# Reading a helical minibinder against a metal-chelating protein

One phenylalanine on a helix of this target is touched by four different side chains of the starting binder. Around it lie more greasy residues, a few acids and lysines, and stretches of exposed backbone. The target is a zinc- or iron-chelating protein from Bacteroidota, and the sequence used here may be one domain of it.

Target sequence: MGDSTNICLSCGCCCDGTMIGFVQLDPEELPVLRDLVDVENGNGEGFLLHPCKKFCDGCTIYSRRPKQCALFKCELLKSVEQKELDFDSAVEIVDELKQRRITIEEKLALLQIELPFQSFYFKMVGLKNLFQKSEPASLTQDHMALKSDLEQLDSLLSKRFGVPIL

The binder is an 81-residue minibinder built from helices joined by loops.

Starting binder: GYEAIYKRQFNYMSEEEAEKFIPVFEEMIELLEEGKADEVIELLKEKAKQDSKYYGVYYLIVIYLIANGDDEAAAEFLAAM

Predicted structure:
Amino acid sequence: MGDSTNICLSCGCCCDGTMIGFVQLDPEELPVLRDLVDVENGNGEGFLLHPCKKFCDGCTIYSRRPKQCALFKCELLKSVEQKELDFDSAVEIVDELKQRRITIEEKLALLQIELPFQSFYFKMVGLKNLFQKSEPASLTQDHMALKSDLEQLDSLLSKRFGVPIL
Amino acid sequence: GYEAIYKRQFNYMSEEEAEKFIPVFEEMIELLEEGKADEVIELLKEKAKQDSKYYGVYYLIVIYLIANGDDEAAAEFLAAM
């Protein structure tokens, strides 16, 4: 049984902020969702910031997800649902994404690069902007290695998940 | 530029649906560049009453600000939403 819903429960990269910074909650959903999720930003205006606290080795409220969480289907999920990619191959791709995130996070810490966002995805948008404005000759070898890691992450997100870094 | 932002944000809806939001996003960016962030927030709230998917334009705005190096403005816009 090719159960495509298992890949999202195993993946977590939307919920943990790797691929998305926040979702907007519909006003109609707020009365119910305030009992299910922590609304952390917007002074009660209905945003759910990622990383989401209801993710714990899978979304703990999957059948009652906010509308926008349920509507977001990355290309990896679509490929598994269409049986164009088997589950084990999808898991390997997810593991690659997680490893690339870890490598980048370690280099950001070593280079003391501070990006003022909670989500990894927003941090990557900011990091890409920093490199686009930098003169190549001014970058150290360590910064060039981080830039290369970012480019490889962007390629993976674009080609496998359909979620390019802007 | 805007097409890359558009393609990224609207992958949760059909392309036909997404096409109606691009002019709204572009209008909001023009207003933001004029310093009218409060007006942007009010206009999007009004549009969202008609179709809640217009809240997705908030996400595009945040991404646009970060991508242009306006990290402080992005944080301020997030706080004001």

That phenylalanine is the target's Phe122, held by the binder's Tyr59, Val62, Ile63 and Ile66, all on helix 4. In each round, one or two mutations are made to the template, meaning the best design so far, and the result is compared with it. Every structure and every outcome here is computed; nothing has been tested in the lab.

## Helix 5 beside Pro116 and Phe117

What happens when Asp71, on the binder's helix 5, becomes histidine, Asp71His? In silico the variant is about level with the template, which stays as it was. Asp71 packs on the target's Pro116 and Phe117. His71 keeps both and adds Gly126, while the binder's Ser52 loses its hydrogen bond to the target's Asp26. The near-tie may reflect how much of the original packing survives the swap.

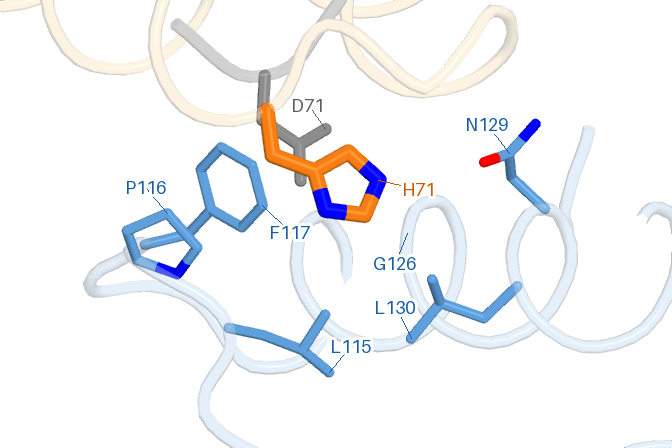
Asp71His, with the old side chain in gray, the new one in orange and target residues, including Pro116, Phe117 and Gly126, in blue. Here and below, any dashes link polar atoms that lie close in one sampled model; a bond that most other predictions lack is treated as absent in the text.

## The loop beside Asp26

Ser52 sits in a binder loop, hydrogen-bonded to the target's Asp26. What does a long, positive side chain do there, as in Ser52Arg? It outperforms the serine in silico, and Arg52 joins the template. The arginine forms a salt bridge with Asp26, packs on Asp26 and Pro27, and hydrogen-bonds to the backbone of Leu25. Elsewhere, the binder's Ala74 and Leu78 now pack on Phe117, though Ile63 loses Phe122. Opposite charges attract, so the acid is a plausible reason for the gain.

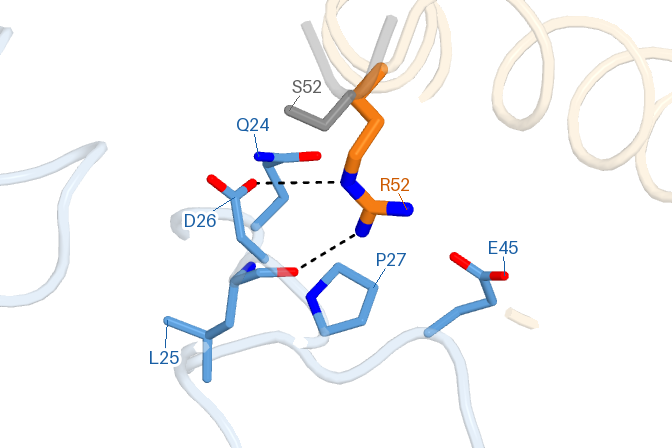
Ser52Arg, with the target's Gln24, Leu25, Asp26, Pro27 and Glu45.

## Helix 4 beside Asn129

Can two mutations on different helices work together: Lys49Arg on helix 3 and Ala67Leu on helix 4? The pair outperforms the template in silico, and both are carried forward. Residue 49 has no steady target contact before or after. Ala67 only brushes the target's Val125, Asn129 and Leu166, whereas Leu67 packs firmly on Asn129. Arg8 also gains packing on Tyr121 and a hydrogen bond to the backbone of Pro164, and Gln9 gains one to the backbone of Phe22. In exchange, Tyr2 loses Leu166, Arg52 loses the Leu25 backbone and Tyr59 loses Gly21. The larger side chain at 67 may help, but the two changes were never tested apart.

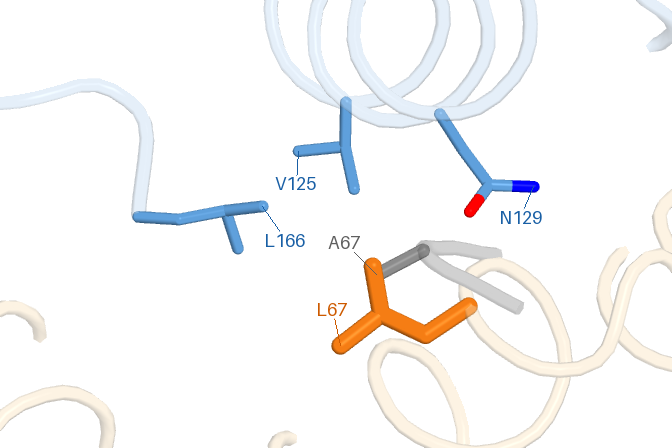
Ala67Leu, with the target's Val125, Asn129 and Leu166.

## Helix 1 and the inner face of helix 5

What if Arg8 on helix 1 turns acidic while Leu78 on helix 5 changes shape: Arg8Glu with Leu78Ile? The double mutant underperforms in silico, so the template stands. Arg8 had hydrogen-bonded to the backbones of Met19, Val163 and Pro164 and packed on Tyr121, Val163 and Pro164; Glu8 holds nothing steadily. Ile78 keeps Phe117 and Phe122 and gains Leu49, but gives up Phe22. Gln9 also loses the Phe22 backbone. Glutamate's shorter, oppositely charged side chain may be a poor stand-in for arginine, though the pair cannot assign blame.

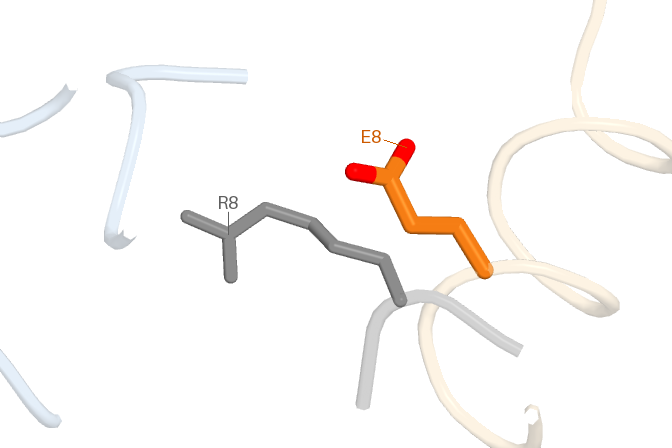
Arg8Glu, with the old binder laid onto the new pose; no target residue is close enough to be drawn.

Three residues further along helix 1, Asn11 packs on the target's Phe72 and hydrogen-bonds to the backbone of Lys73. Does a positive charge suit this spot, as in Asn11Lys? This mutation underperforms in silico, and asparagine stays. Both of those contacts disappear, and Lys11 ends up near the target's Lys78. Nearby, Arg8 gains a hydrogen bond to Tyr121 but loses its packing on Val163 and its hydrogen bond to the Pro164 backbone. Repulsion between the two lysines probably contributes.

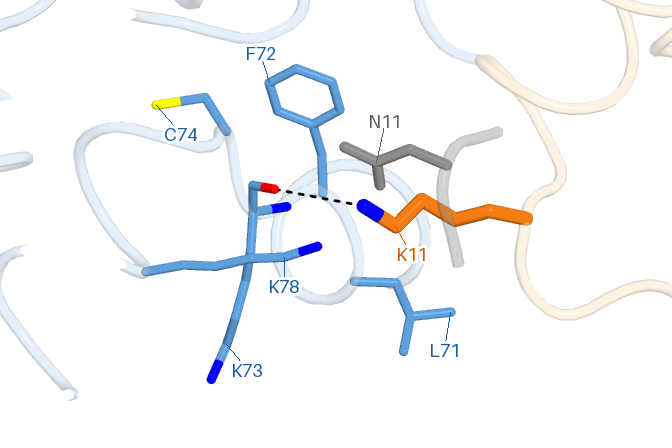
Asn11Lys, with the target's Leu71, Phe72, Lys73, Cys74 and Lys78.

Leu78 packs against three target phenylalanines: Phe22, Phe117 and Phe122. Would an aromatic ring do the job as well, as in Leu78Tyr? It falls far short of the template in silico, and leucine remains. The model does not settle on a trustworthy bound arrangement, so the new contacts cannot be read. One possibility is that tyrosine is too bulky for the space leucine fills.

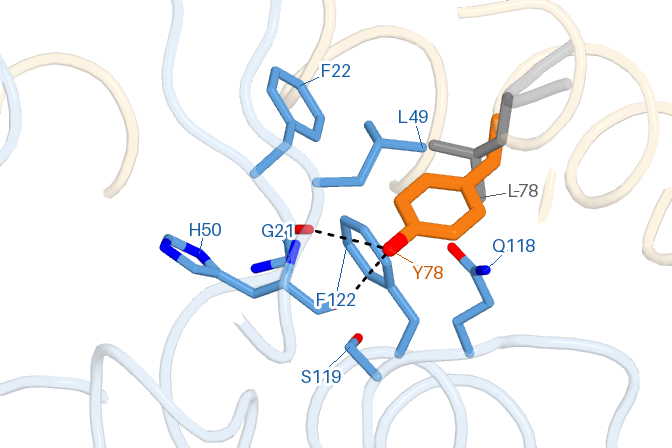
Leu78Tyr, with target residues including Phe22, Leu49 and Phe122.

Can helix 1 go greasy at two neighboring positions, with Arg8Ile and Gln9Ile together? In silico the pair underperforms, and neither mutation is kept. Ile8 packs on Leu166 but has none of arginine's hydrogen bonds, while Ile9 finds no steady partner in place of Gln9's bond to the Phe22 backbone. Ile5 loses Leu166 and Asn11 loses both its contacts; Lys45 gains a hydrogen bond to the backbone of Asn43. Isoleucine has no polar group in its side chain, which likely costs the design here, though the share due to each position is unknown.

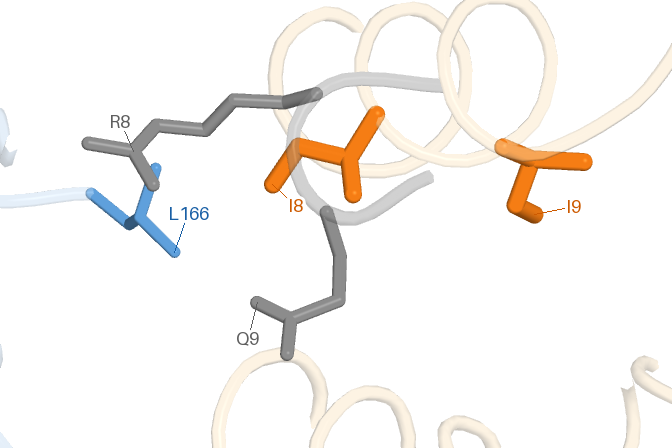
Arg8Ile and Gln9Ile, with the old binder laid onto the new pose and the target's Leu166.

Back at position 11, what does a large aromatic side chain bring, as in Asn11Tyr? More contact, yet the mutation underperforms in silico and the template keeps asparagine. Tyr11 packs on Phe72, Lys73 and Lys78, but the hydrogen bond to the Lys73 backbone is gone. Away from the site, Arg52 gains a hydrogen bond from its own backbone to Gln24. The added packing may not repay the lost polar contact.

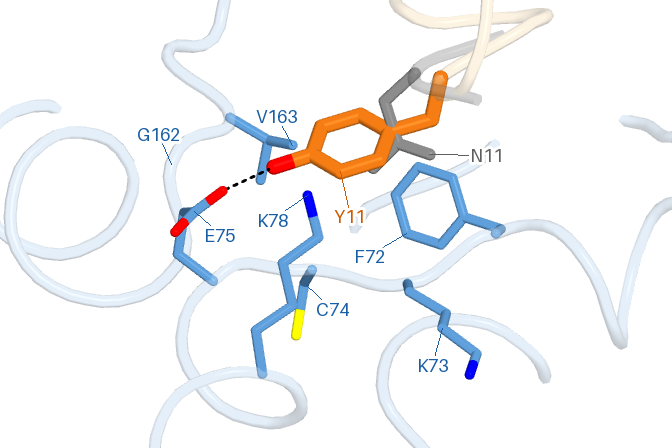
Asn11Tyr, with target residues including Phe72, Lys73 and Lys78.

## The end of helix 5 and the start of helix 1

Ala79, near the end of helix 5, has no steady target contact. Does an acid find one, as in Ala79Glu? The result is roughly a tie in silico, and the template is unchanged. Glu79 only grazes the target's Gln118. Leu67 gains a hydrogen bond from its backbone to Lys133, and Ile66 loses Phe122. With so little contact at position 79 either way, a small effect is unsurprising.

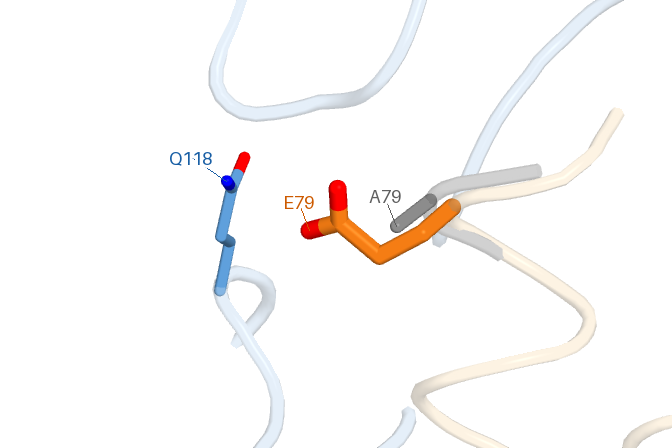
Ala79Glu, with the target's Gln118.

Ile5, early in helix 1, packs on the target's Leu166. Is a much larger greasy side chain better, as in Ile5Trp? It underperforms by a wide margin in silico, and isoleucine stays. Trp5 still packs on Leu166, and Leu67 now does too. Arg8, however, loses its hydrogen bond to the Met19 backbone and its packing on Tyr121 and Val163. The extra bulk may be disturbing its neighbors.

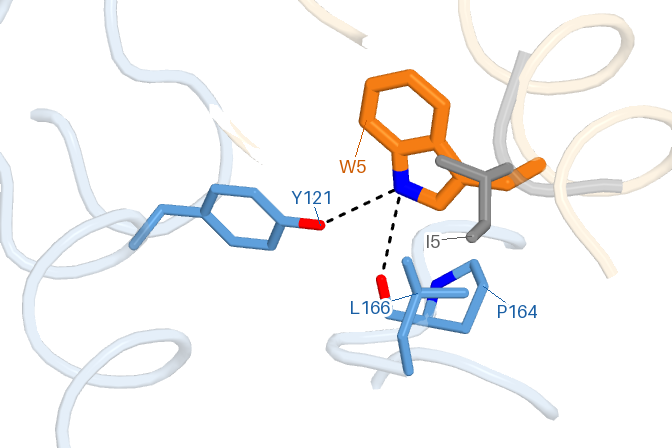
Ile5Trp, with the old binder laid onto the new pose and the target's Tyr121, Pro164 and Leu166.

What if Arg8 alone is replaced by a long but uncharged side chain, Arg8Met? Once more the variant underperforms in silico, and arginine holds its place. Met8 packs on Val163, Pro164 and Leu166, but arginine's three backbone hydrogen bonds and its contact with Tyr121 vanish. Leu67 also loses Asn129. Since nothing else was mutated, this round ties the predicted loss to position 8, plausibly through the missing polar contacts.

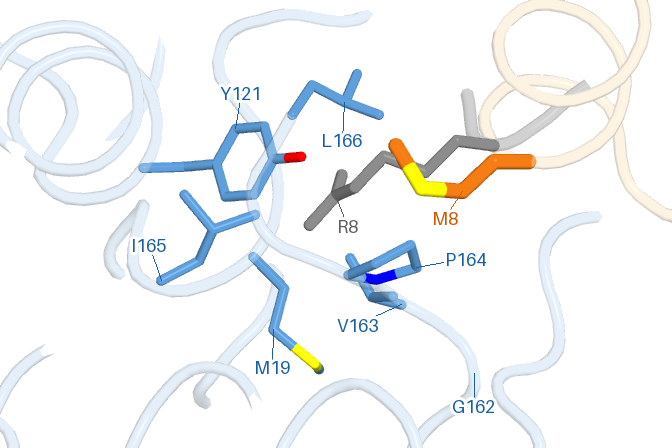
Arg8Met, with target residues including Met19, Tyr121, Val163, Pro164 and Leu166.

## Helix 3 and the loop facing Gln24

On helix 3, the binder's Lys45 packs on the target's Glu45. What follows if its charge is removed, as in Lys45Leu? The variant outperforms the template in silico, and Leu45 is carried forward. Yet Leu45 has no steady target contact. Ala4 gains packing on Pro164 and Leu166, and the backbones of Asn11 and the target's Phe72 now hydrogen-bond. Against that, Gln9 loses the Phe22 backbone, Asn11's side chain loses the Lys73 backbone and Tyr12 loses Leu71. These mixed changes do not explain the gain.

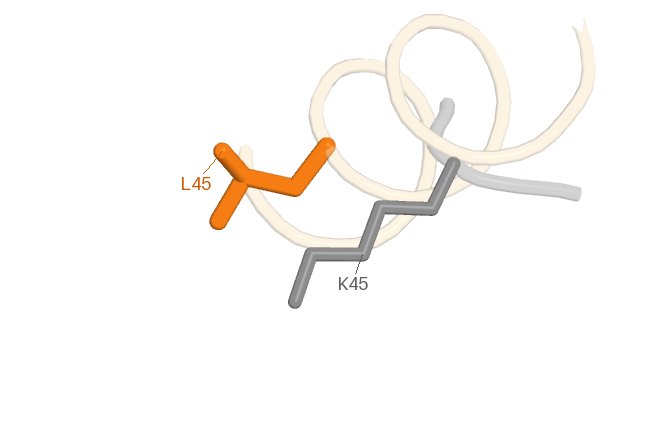
Lys45Leu, with the old binder laid onto the new pose; no target residue is close enough to be drawn.

In the loop, Tyr55 packs on the target's Gln24 and hydrogen-bonds to Asp26. How much does its hydroxyl matter, as tested by Tyr55Phe? Without it the design underperforms in silico, and tyrosine stays in the template. Phe55 keeps Gln24 and adds Gln68, but cannot make the hydrogen bond to Asp26. Lys53 also loses its salt bridge with Glu28, while Arg8 gains a hydrogen bond to Tyr121. Because the hydroxyl is all that was removed, its lost bond is a reasonable suspect.

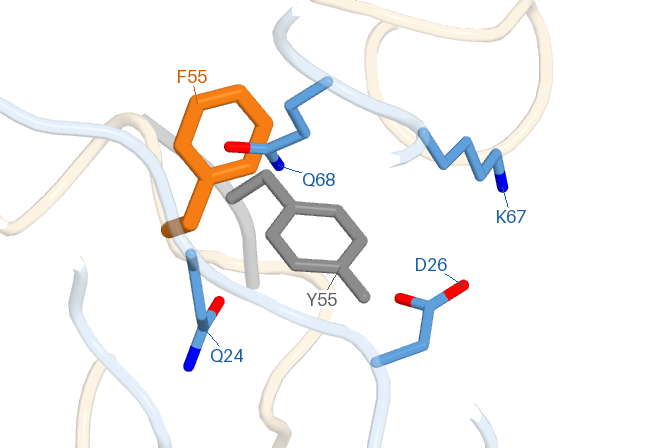
Tyr55Phe, with the target's Gln24, Asp26, Lys67 and Gln68.

## Helix 1 and helix 4 in the updated template

Does position 8 behave the same way now that Leu45 is in place? Arg8Met is tried again, and it underperforms heavily in silico, leaving the template as it was. Met8 packs on Val163 and Leu166, but the hydrogen bonds to the backbones of Met19, Val163 and Pro164 are lost, as is Tyr121. Ile63 gains Leu166 and Ile66 gains Phe122, while Ala4 loses Leu166 and Tyr12 loses Val23 and Gln68. The missing polar contacts again offer a likely reason.

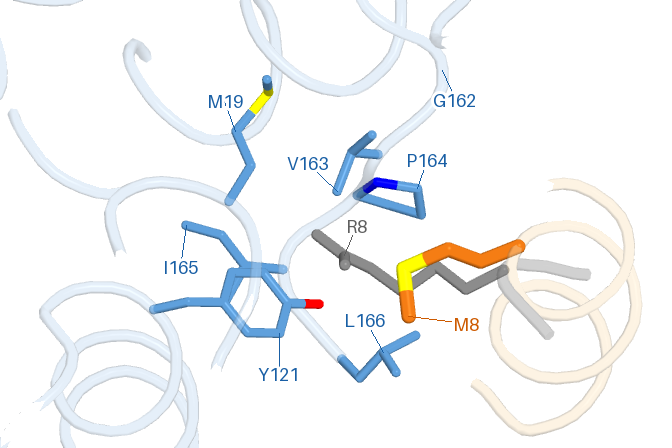
Arg8Met in the updated template, with target residues including Met19, Tyr121, Val163, Pro164 and Leu166.

Ile66, on helix 4, packs on the target's Phe117 and Val125, and its backbone hydrogen-bonds to Asn129. Can a polar side chain sit here, as in Ile66Asn? It underperforms by a large margin in silico, and isoleucine is retained. The model gives no dependable placement for the variant, so its contacts are unknown. A polar group among greasy neighbors is a probable cause.

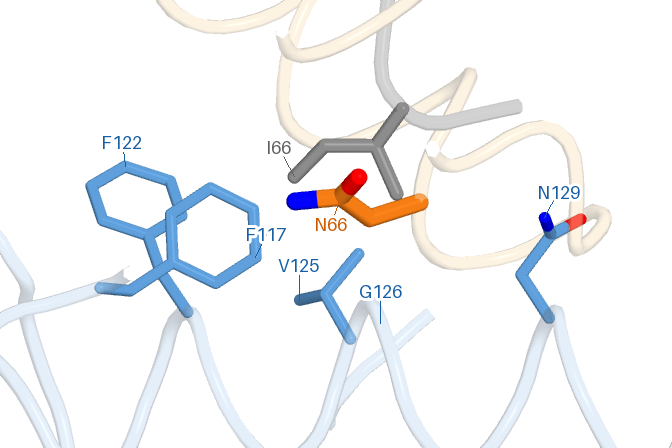
Ile66Asn laid onto the earlier design's pose, with target residues including Phe117, Phe122, Val125 and Asn129.

## The whole interface

The best design overall carries Ser52Arg, Lys49Arg, Ala67Leu and Lys45Leu. It far outperforms the starting binder in silico, and its modeled interface is confident.

Final binder: GYEAIYKRQFNYMSEEEAEKFIPVFEEMIELLEEGKADEVIELLLEKARQDRKYYGVYYLIVIYLILNGDDEAAAEFLAAM

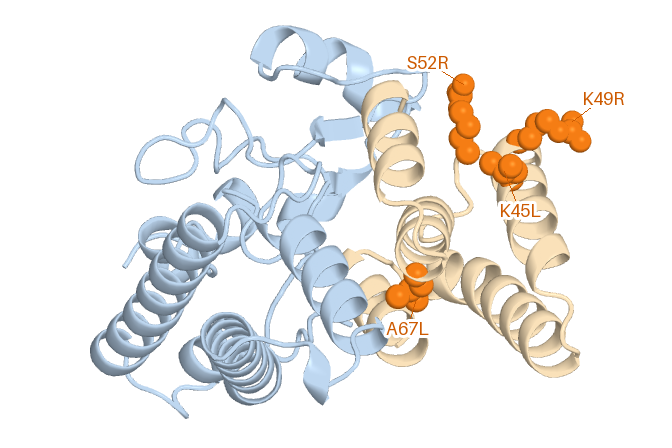
The whole final complex, target in pale blue and binder in pale orange, with the side chains that differ from the start shown as orange spheres.

## What this target wants from a binder

The predictions favor a greasy center with polar contacts around it. Helix 4 and helix 5 supply the center: Ile66 against Phe117 and Val125, and Leu78 against Phe22, Phe117 and Phe122. Asparagine at 66 and tyrosine at 78 both look very costly. Isoleucine at 78 remains unclear, having been tried only alongside Arg8Glu. At position 5, isoleucine is favored over bulky tryptophan.

On helix 1, position 8 wants arginine, which reaches the exposed backbones of Met19, Val163 and Pro164. Methionine is predicted to be worse in both templates, and glutamate and isoleucine each appeared in losing pairs. Position 11 favors asparagine over lysine or tyrosine.

In the loop, position 52 favors a positive side chain near acids: Arg52 first pairs with Asp26 and, in the final model, with Glu45. Position 55 favors tyrosine, whose hydroxyl reaches Asp26. Leucine at 67 looks promising, but it arrived with Lys49Arg. Leucine at 45 is favored for reasons the contacts do not show. Positions 71 and 79 seem tolerant of the single changes tried.

Above all, the predictions advise against giving up arginine's polar contacts for greasy packing, or forcing bulk or polarity into the center.